Single changes to a nanobody against ferrous iron transport protein A

Target, ferrous iron transport protein A from the TACK group of archaea (possibly one domain of it): MEAVSLDSVREGARVTVLQINGDGWVRRLYQMGVLPGSKLEVVFNRGFGPLIVRVGDTEISIGRGIARKILVRVDES

Starting nanobody (VHH): EVQLQASGGGLVQAGGSLRLSCAASGSGFTINSWAWYRQSPGKERELVAKSAYGTTTYADSVKGRFTISNDAAKNTVDLQMNSLKPEDTAVYYCNAQIYFRRFPPQPLNGVWGQGTQVTVSS

Co-folded model of the target and the binder:
């Protein structure tokens, strides 16, 4: 299975978080349910500006700089 | 601070048309999606139309008669209401889901406008 950064994932894809490479904002991601093992759906990604991802019933805005530091596996649809 | 202002309501005869508008004011935010809701006295608020992620959704009771549209440059959403019926009489509310561009990862935030009365006479 190949790991990719979250910012590269197309709209509509479902992913599993593998690793988060950062500090200062990692606790905020954890509190919103984004941590290794979490399932996310990429709801909005235009290649610029923030991504919108869905975690459970919650939609979250994630800036591209932070999304580049979130490694995911794209799950089979 | 983000504020929504709805306008365009009023009294109209059955079969007529009205156009509602809602404008967002403030700075530092981006609107992710728009919705219109309505509420008649003694009833629960119901979704009328929603525009999100390139898709529009309508309540069955208004399909074919109402059209939601938005202008991203002006941060506005409109609801064109044609072939109005007395049953459409309600207070109409606009809603937006937003995020603030400068803040770290965050849930989308819902913001509501004040209601605008639409009254359809027979």
């Amino acid at each position: 299975m190949e790991a990719v950064s979250l910012d590269s994932v197309r709209e509509g894809a479902r992913v599993t978080v593998l690793q988060i490479n950062g500090d200062g904002w990692v606790r905020r991601l954890y509190q919103m349910g984004v941590l290794p093992g979490s399932k996310l759906e990429v709801v909005f990604n235009r290649g610029f500006g923030p991504l919108i991802v869905r975690v459970g019933d919650t939609e979250i805005s994630i800036g591209r700089g932070i999304a580049r530091k979130i490694l995911v596996r794209v799950d089979e649809s | 601070e983000v504020q929504l202002q709805a306008s365009g309501g009023g009294l109209v005869q059955a079969g007529g048309s009205l156009r509602l508008s809602c404008a967002a004011s403030g700075s530092g935010f981006t609107i992710n999606s728009w919705a219109w809701y309505r509420q008649s006295p003694g009833k629960e608020r119901e979704l009328v139309a929603k525009s999100a992620y390139g898709t529009t959704t309508y309540a069955d009771s208004v399909k074919g008669r109402f059209t939601i549209s938005n202008d991203a440059a002006k941060n506005t959403v409109d609801l064109q209401m044609n072939s109005l019926k007395p049953e459409d009489t309600a207070v109409y509310y606009c809603n937006a889901q937003i995020y603030f561009r400068r803040f770290p990862p965050q849930p989308l935030n819902g913001v509501w406008g004040q209601g605008t009365q639409v009254t359809v006479s027979s």

The site had a helical part, which included target Arg28, Leu29, Met32 and Ile66, and a part built of strands, which included target Val43, Phe44, Ile52 and the stretch from Thr58 to Ile62. The starting nanobody met both mainly through CDR3. Its Gln106 and Leu108 made backbone-to-backbone hydrogen bonds with target Ser61 and Glu59 respectively, much as neighbouring strands pair in a sheet, while its Pro104, Pro105 and Pro107 lay against the helical part. Binder Tyr99 rested on target Pro50, Ile52 and Ser61. From CDR2, Tyr53 covered target Val43 and Phe44 and hydrogen-bonded to Glu59.

All structures and binding outcomes here came from structure prediction, and none was measured. Residues are numbered sequentially along each chain, not by an antibody scheme. Each variant was compared with its parent, the best design up to that point.

1. P105E had a negative predicted effect. In the parent, Pro105 of CDR3 sat against target Arg28, Leu29 and Ile66, whereas the variant could not be placed on the target with confidence. A glutamate might in principle pair with the arginine, but leucine and isoleucine offer a carboxylate nothing to replace the water it sheds. The likely cost was a charge in a mostly nonpolar patch, and the change was dropped.

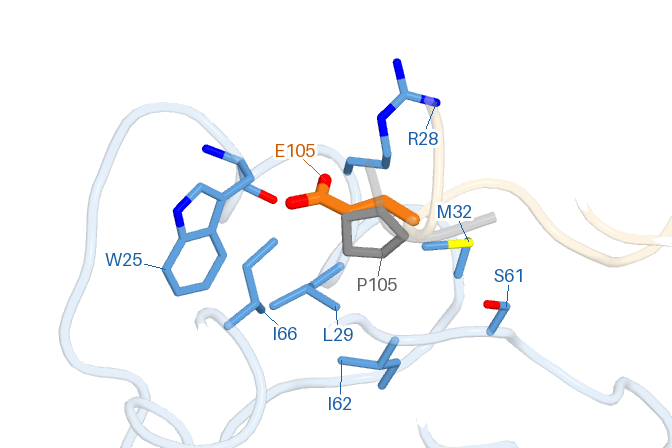
P105E laid onto the parent's pose, with the old side chain in gray, the new one in orange, and target residues including Arg28, Leu29 and Ile66 in blue. These views use one predicted model apiece and draw its polar contacts as dashes; the discussion ignores those that don't recur across predictions.

2. With Y99R, predicted affinity decreased. Binder Tyr99 had lain across target Pro50, Ile52 and Ser61, and no reliable pose emerged for the arginine variant. An aromatic ring gives proline and isoleucine a broad, rigid face to rest against, which a flexible, charged side chain probably could not supply. Tyr99 stayed.

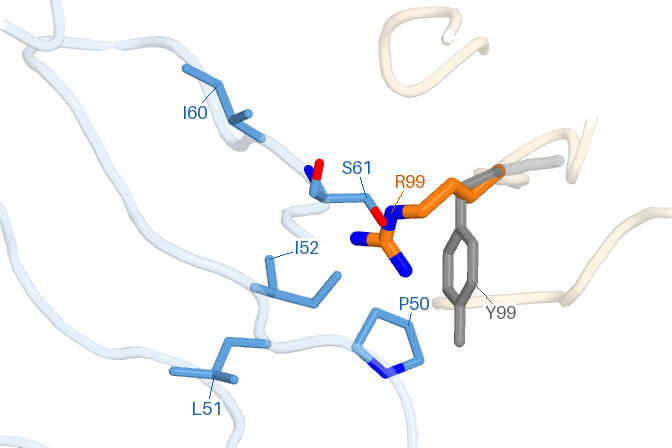
Y99R laid onto the parent's pose, beside target Pro50, Ile52 and Ser61.

3. Q106R was inferior to the parent by the score and was not kept. Binder Gln106 had held target Ser61 through a hydrogen bond between backbones, which arginine could in principle also make. The variant's placement was uncertain, so the contacts did not explain the loss.

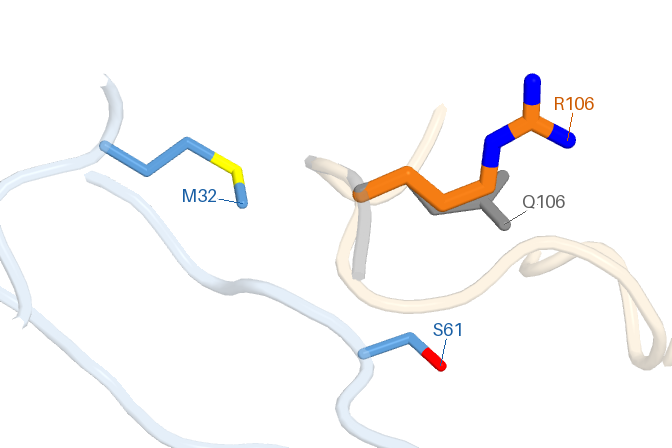
Q106R, shown with target Met32 and Ser61.

4. The predicted effect of P107V was about neutral. Binder Pro107 had touched target Met32 in the helical part of the site. Valine is similarly small and nonpolar, but the prediction settled on no dependable pose, leaving its contacts unknown. The starting design remained the parent.

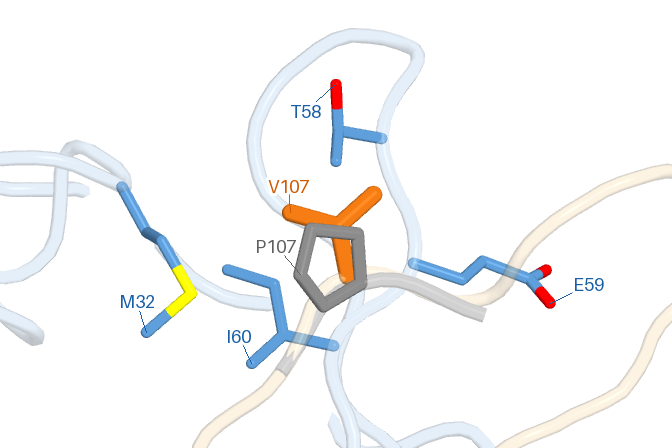
P107V near target Met32, Thr58, Glu59 and Ile60.

5. Y99N decreased predicted affinity. It removed the binder ring that had covered target Pro50, Ile52 and Ser61, and the resulting complex was too uncertain to interpret. Short, neutral asparagine and long, charged arginine had now both fallen behind tyrosine, which suggested that the shared problem was the missing aromatic surface. The parent was retained.

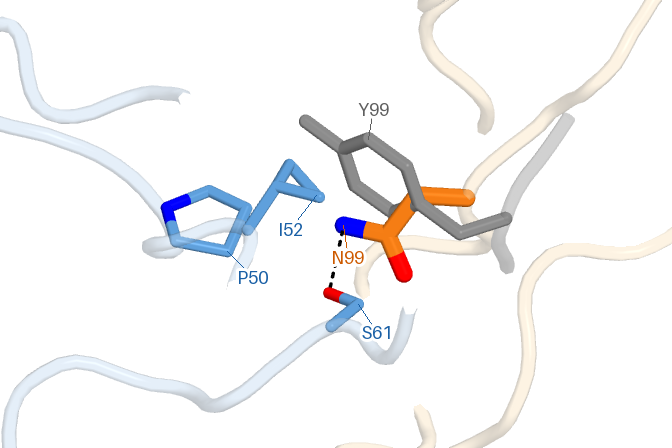
Y99N, with target Pro50, Ile52 and Ser61.

6. N32A was superior by the score and became the parent. Binder Asn32, in CDR1, had only grazed target Ile52 and Glu59, and alanine kept just the light touch on Ile52. Elsewhere, binder Tyr53 gained packing against that same isoleucine. The benefit may therefore have been indirect: trimming a polar side chain that contributed little could have let the tyrosine settle more fully onto the target's strands.

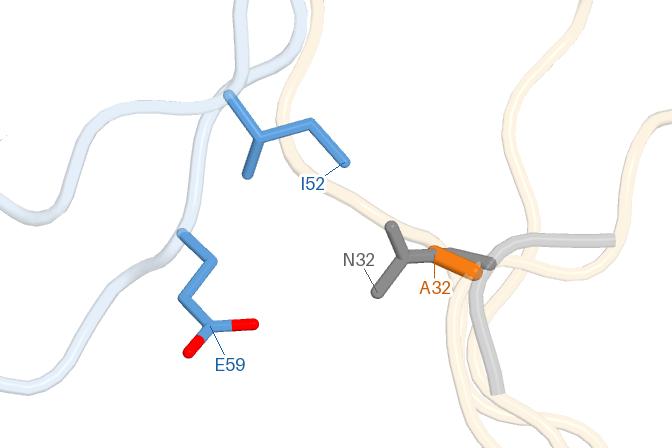
The binder change N32A, with target Ile52 and Glu59.

7. L108I had a strongly negative predicted effect. In the parent, Leu108 of CDR3 packed against target Ile52 and Glu59 and paired its backbone with that of Glu59. The variant had no trustworthy pose. Isoleucine matches leucine in size and is just as nonpolar, but it branches next to the backbone, so the position appeared to be sensitive to shape. Leu108 was kept.

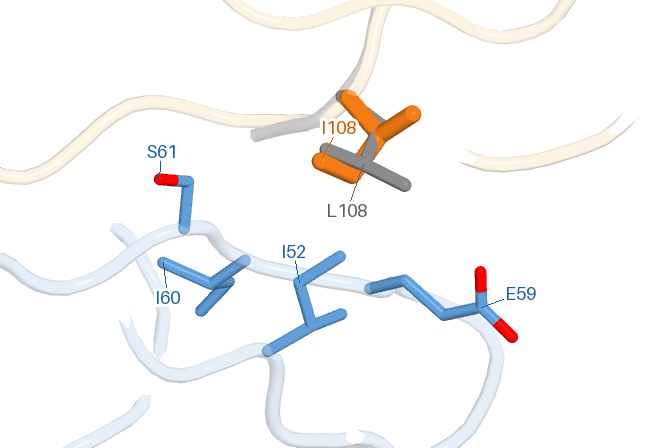
L108I beside target Ile52, Glu59, Ile60 and Ser61.

8. Predicted affinity decreased with G110D, and the change was discarded. Neither glycine nor aspartate at this CDR3 position made a lasting contact with the target, so the interface offered no explanation. One possibility was that the loop relied on a backbone shape that glycine adopts more easily than other residues.

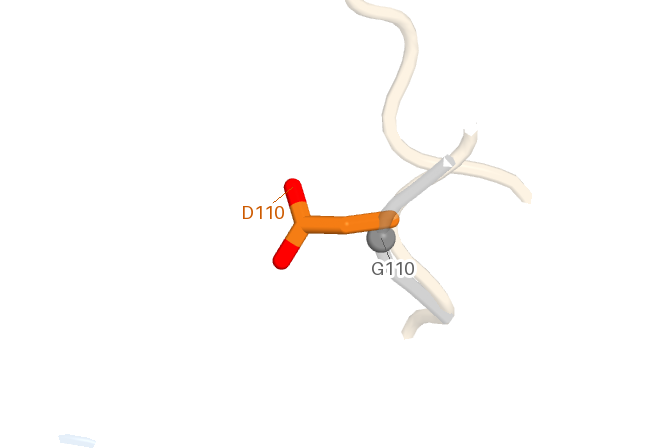
G110D, with no target residue close enough to be drawn.

9. Q106I was far inferior by the score. The backbone bond from binder Gln106 to target Ser61 could not be assessed in the variant, which lacked a convincing pose. Bulk close to the main chain may have disturbed the pairing, though that was an inference and would not by itself explain the earlier loss with arginine. Glutamine stayed.

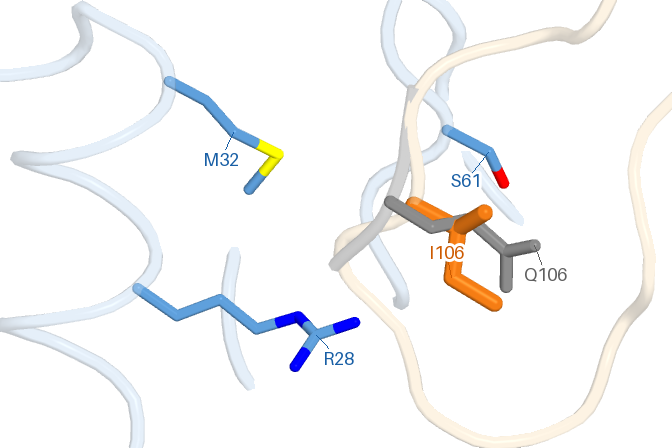
Q106I, shown with target Arg28, Met32 and Ser61.

10. P107V, now made in the parent carrying N32A, increased predicted affinity and was carried forward. Binder Val107 kept the proline's contact with target Met32 and also reached Thr58, spanning the helical and strand parts of the site. Its neighbours shifted too: binder Pro105 gained target Met32, binder Leu108 gained target Ile60 and Ser61, and binder Pro104 lost its packing on target Arg28. Valine favors an extended backbone and may have let the loop lie closer along the target strand. Since the same change had been neutral in variant 4, its benefit seemed to depend on Ala32 in the binder.

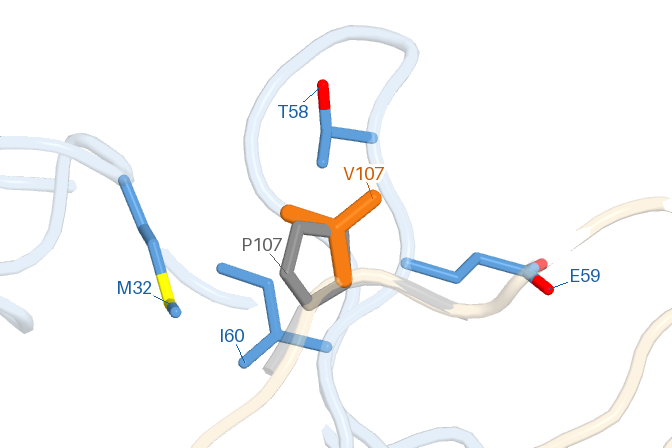
P107V, with target Met32 and the stretch from Thr58 to Ile60.

11. L108H brought a large decrease in predicted affinity. Binder Leu108 by now lay against target Ile52, Glu59, Ile60 and Ser61 while keeping its backbone bond to Glu59. With histidine, no binding arrangement was predicted with confidence. A flat, polar ring was presumably a poor match for a spot that had not even accepted isoleucine, and the parent stood.

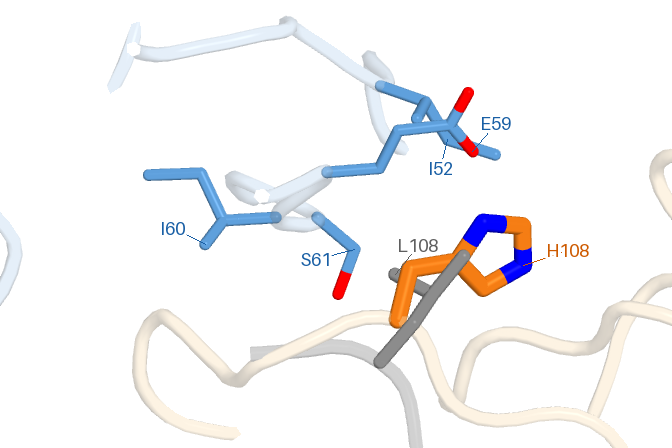
L108H near target Ile52, Glu59, Ile60 and Ser61.

12. The predicted effect of P105I was positive, and this variant became the parent. Binder Pro105 had been packing against target Trp25, Leu29, Met32 and Ile66, with a hydrogen bond from its backbone to Arg28. Isoleucine gave up that bond and the Trp25 contact, kept the others, and added packing on target Arg28 and Ile62. Next to it, binder Pro104 gained a backbone-to-backbone bond with target Gly63 and a contact with Ile66. A larger nonpolar side chain probably filled this patch better, consistent with the loss seen for glutamate, and the backbone pairing now ran further along the target.

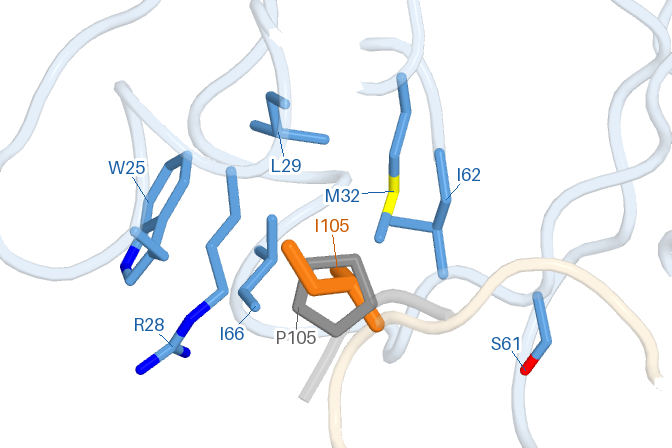
P105I among target Trp25, Arg28, Leu29, Met32, Ile62 and Ile66.

13. L108R was far inferior to the parent by the score and was set aside. Leucine's contacts with target Ile52 and the stretch from Glu59 to Ser61 gave way to an unreliable pose. The nearby target glutamate might have seemed a partner for arginine, but the opposite charges did not rescue the variant. Large losses with three quite different side chains pointed to a close fit for leucine in particular.

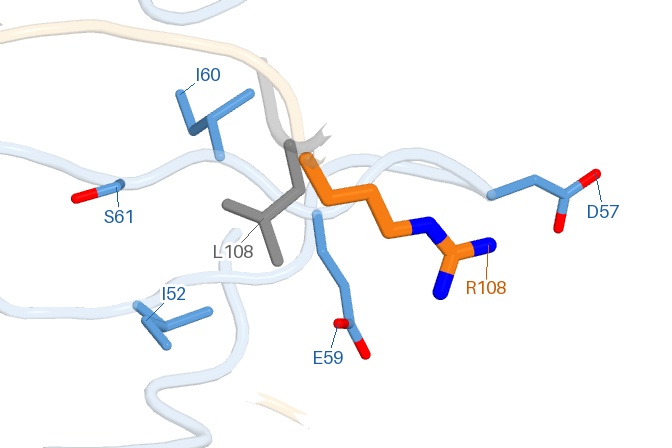
L108R, with target Ile52, Asp57, Glu59, Ile60 and Ser61.

14. P104E left predicted affinity essentially unchanged. Binder Glu104 kept both interactions of the proline, the backbone bond with target Gly63 and the packing on Ile66. This position seemed to work largely through its main chain, which would explain why it tolerated a charge that had been unfavorable at binder position 105. With nothing gained, Pro104 stayed.

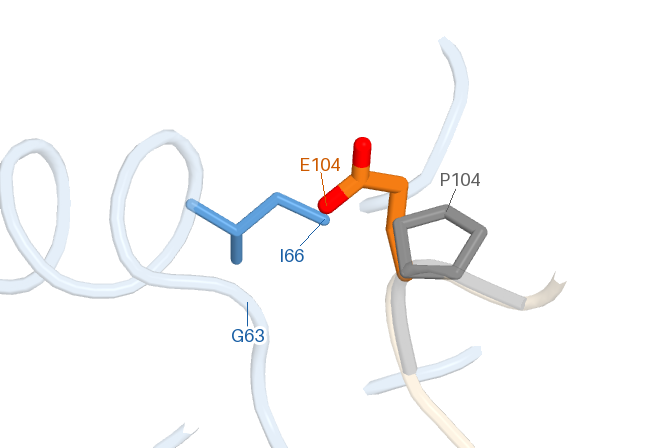
P104E beside target Gly63 and Ile66.

15. Q106D was about level with the parent by the score and was not adopted. Binder Asp106 preserved the backbone pairing with target Ser61 and added a further backbone-mediated hydrogen bond to that residue. Meanwhile, binder Pro104 lost contact with target Ile66, and binder Ile105 with target Arg28 and Ile62. The polar gain and the packing losses may have roughly cancelled.

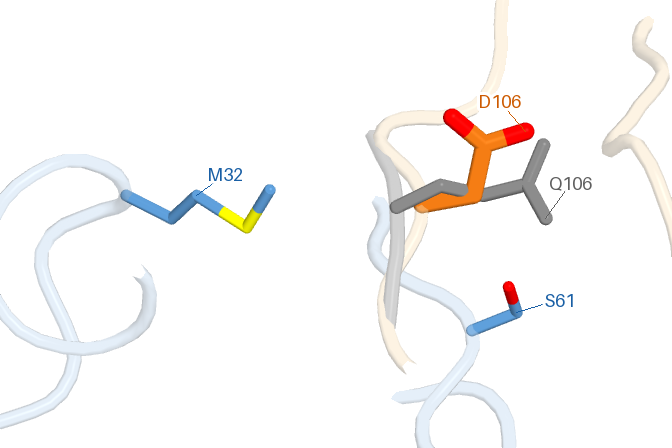
Q106D, shown with target Met32 and Ser61.

16. For Q106N, the predicted effect was negative, so Gln106 remained. Asparagine also kept the backbone pairing and added a hydrogen bond to target Ser61, while binder Ile105 lost its contact with target Ile62. The contacts did not explain why it fared worse than aspartate, which had lost more packing. In neither variant did an extra hydrogen bond amount to a better design.

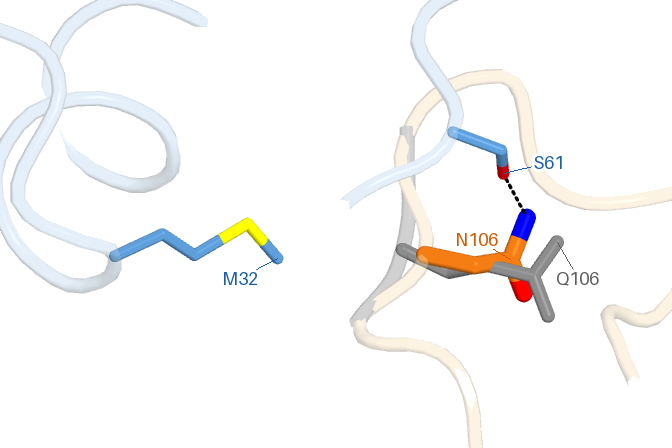
Q106N near target Met32 and Ser61.

The best design overall was variant 12, which carried N32A+P105I+P107V. It was far superior to the starting nanobody by the score, and its interface was predicted with confidence.

Final sequence: EVQLQASGGGLVQAGGSLRLSCAASGSGFTIASWAWYRQSPGKERELVAKSAYGTTTYADSVKGRFTISNDAAKNTVDLQMNSLKPEDTAVYYCNAQIYFRRFPIQVLNGVWGQGTQVTVSS

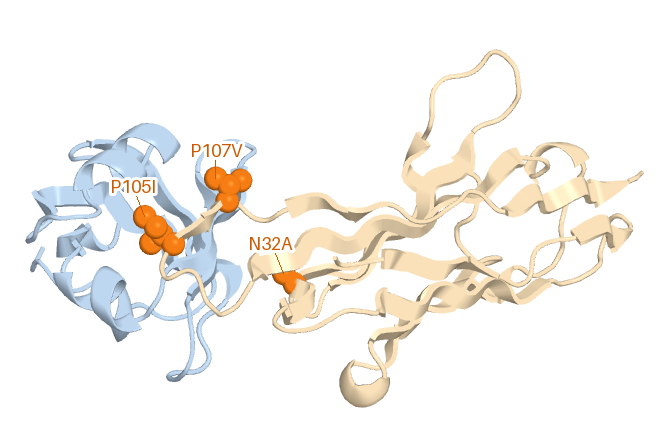
The whole final complex, with the target in pale blue, the binder in pale orange, and the changed side chains Ala32, Ile105 and Val107 as orange spheres.

For this target, the predictions favored a CDR3 whose main chain runs along the target's own, with binder positions 104, 106 and 108 hydrogen-bonded to the backbones of target Gly63, Ser61 and Glu59. Around those bonds they favored nonpolar side chains of particular shapes: isoleucine at 105 for the patch of target Leu29, Met32, Ile62 and Ile66, valine at 107 between target Met32 and Thr58, and leucine at 108 against target Ile52 and the paired strand. Tyrosine was preferred at binder position 99, over target Pro50 and Ile52. Binder Tyr53 supplied more aromatic packing and a hydrogen bond to target Glu59, though it was never varied. A small alanine was favored at binder position 32, and valine at 107 helped only once that alanine was present.

The predictions were more lenient at binder position 104, which accepted glutamate, and allowed either glutamine or aspartate at 106. They disfavored glutamate at 105, polar replacements for the ring at 99, arginine or asparagine at 106, and aspartate in place of Gly110. They weighed most heavily against isoleucine at 106 and against every replacement tried for Leu108, even its isomer.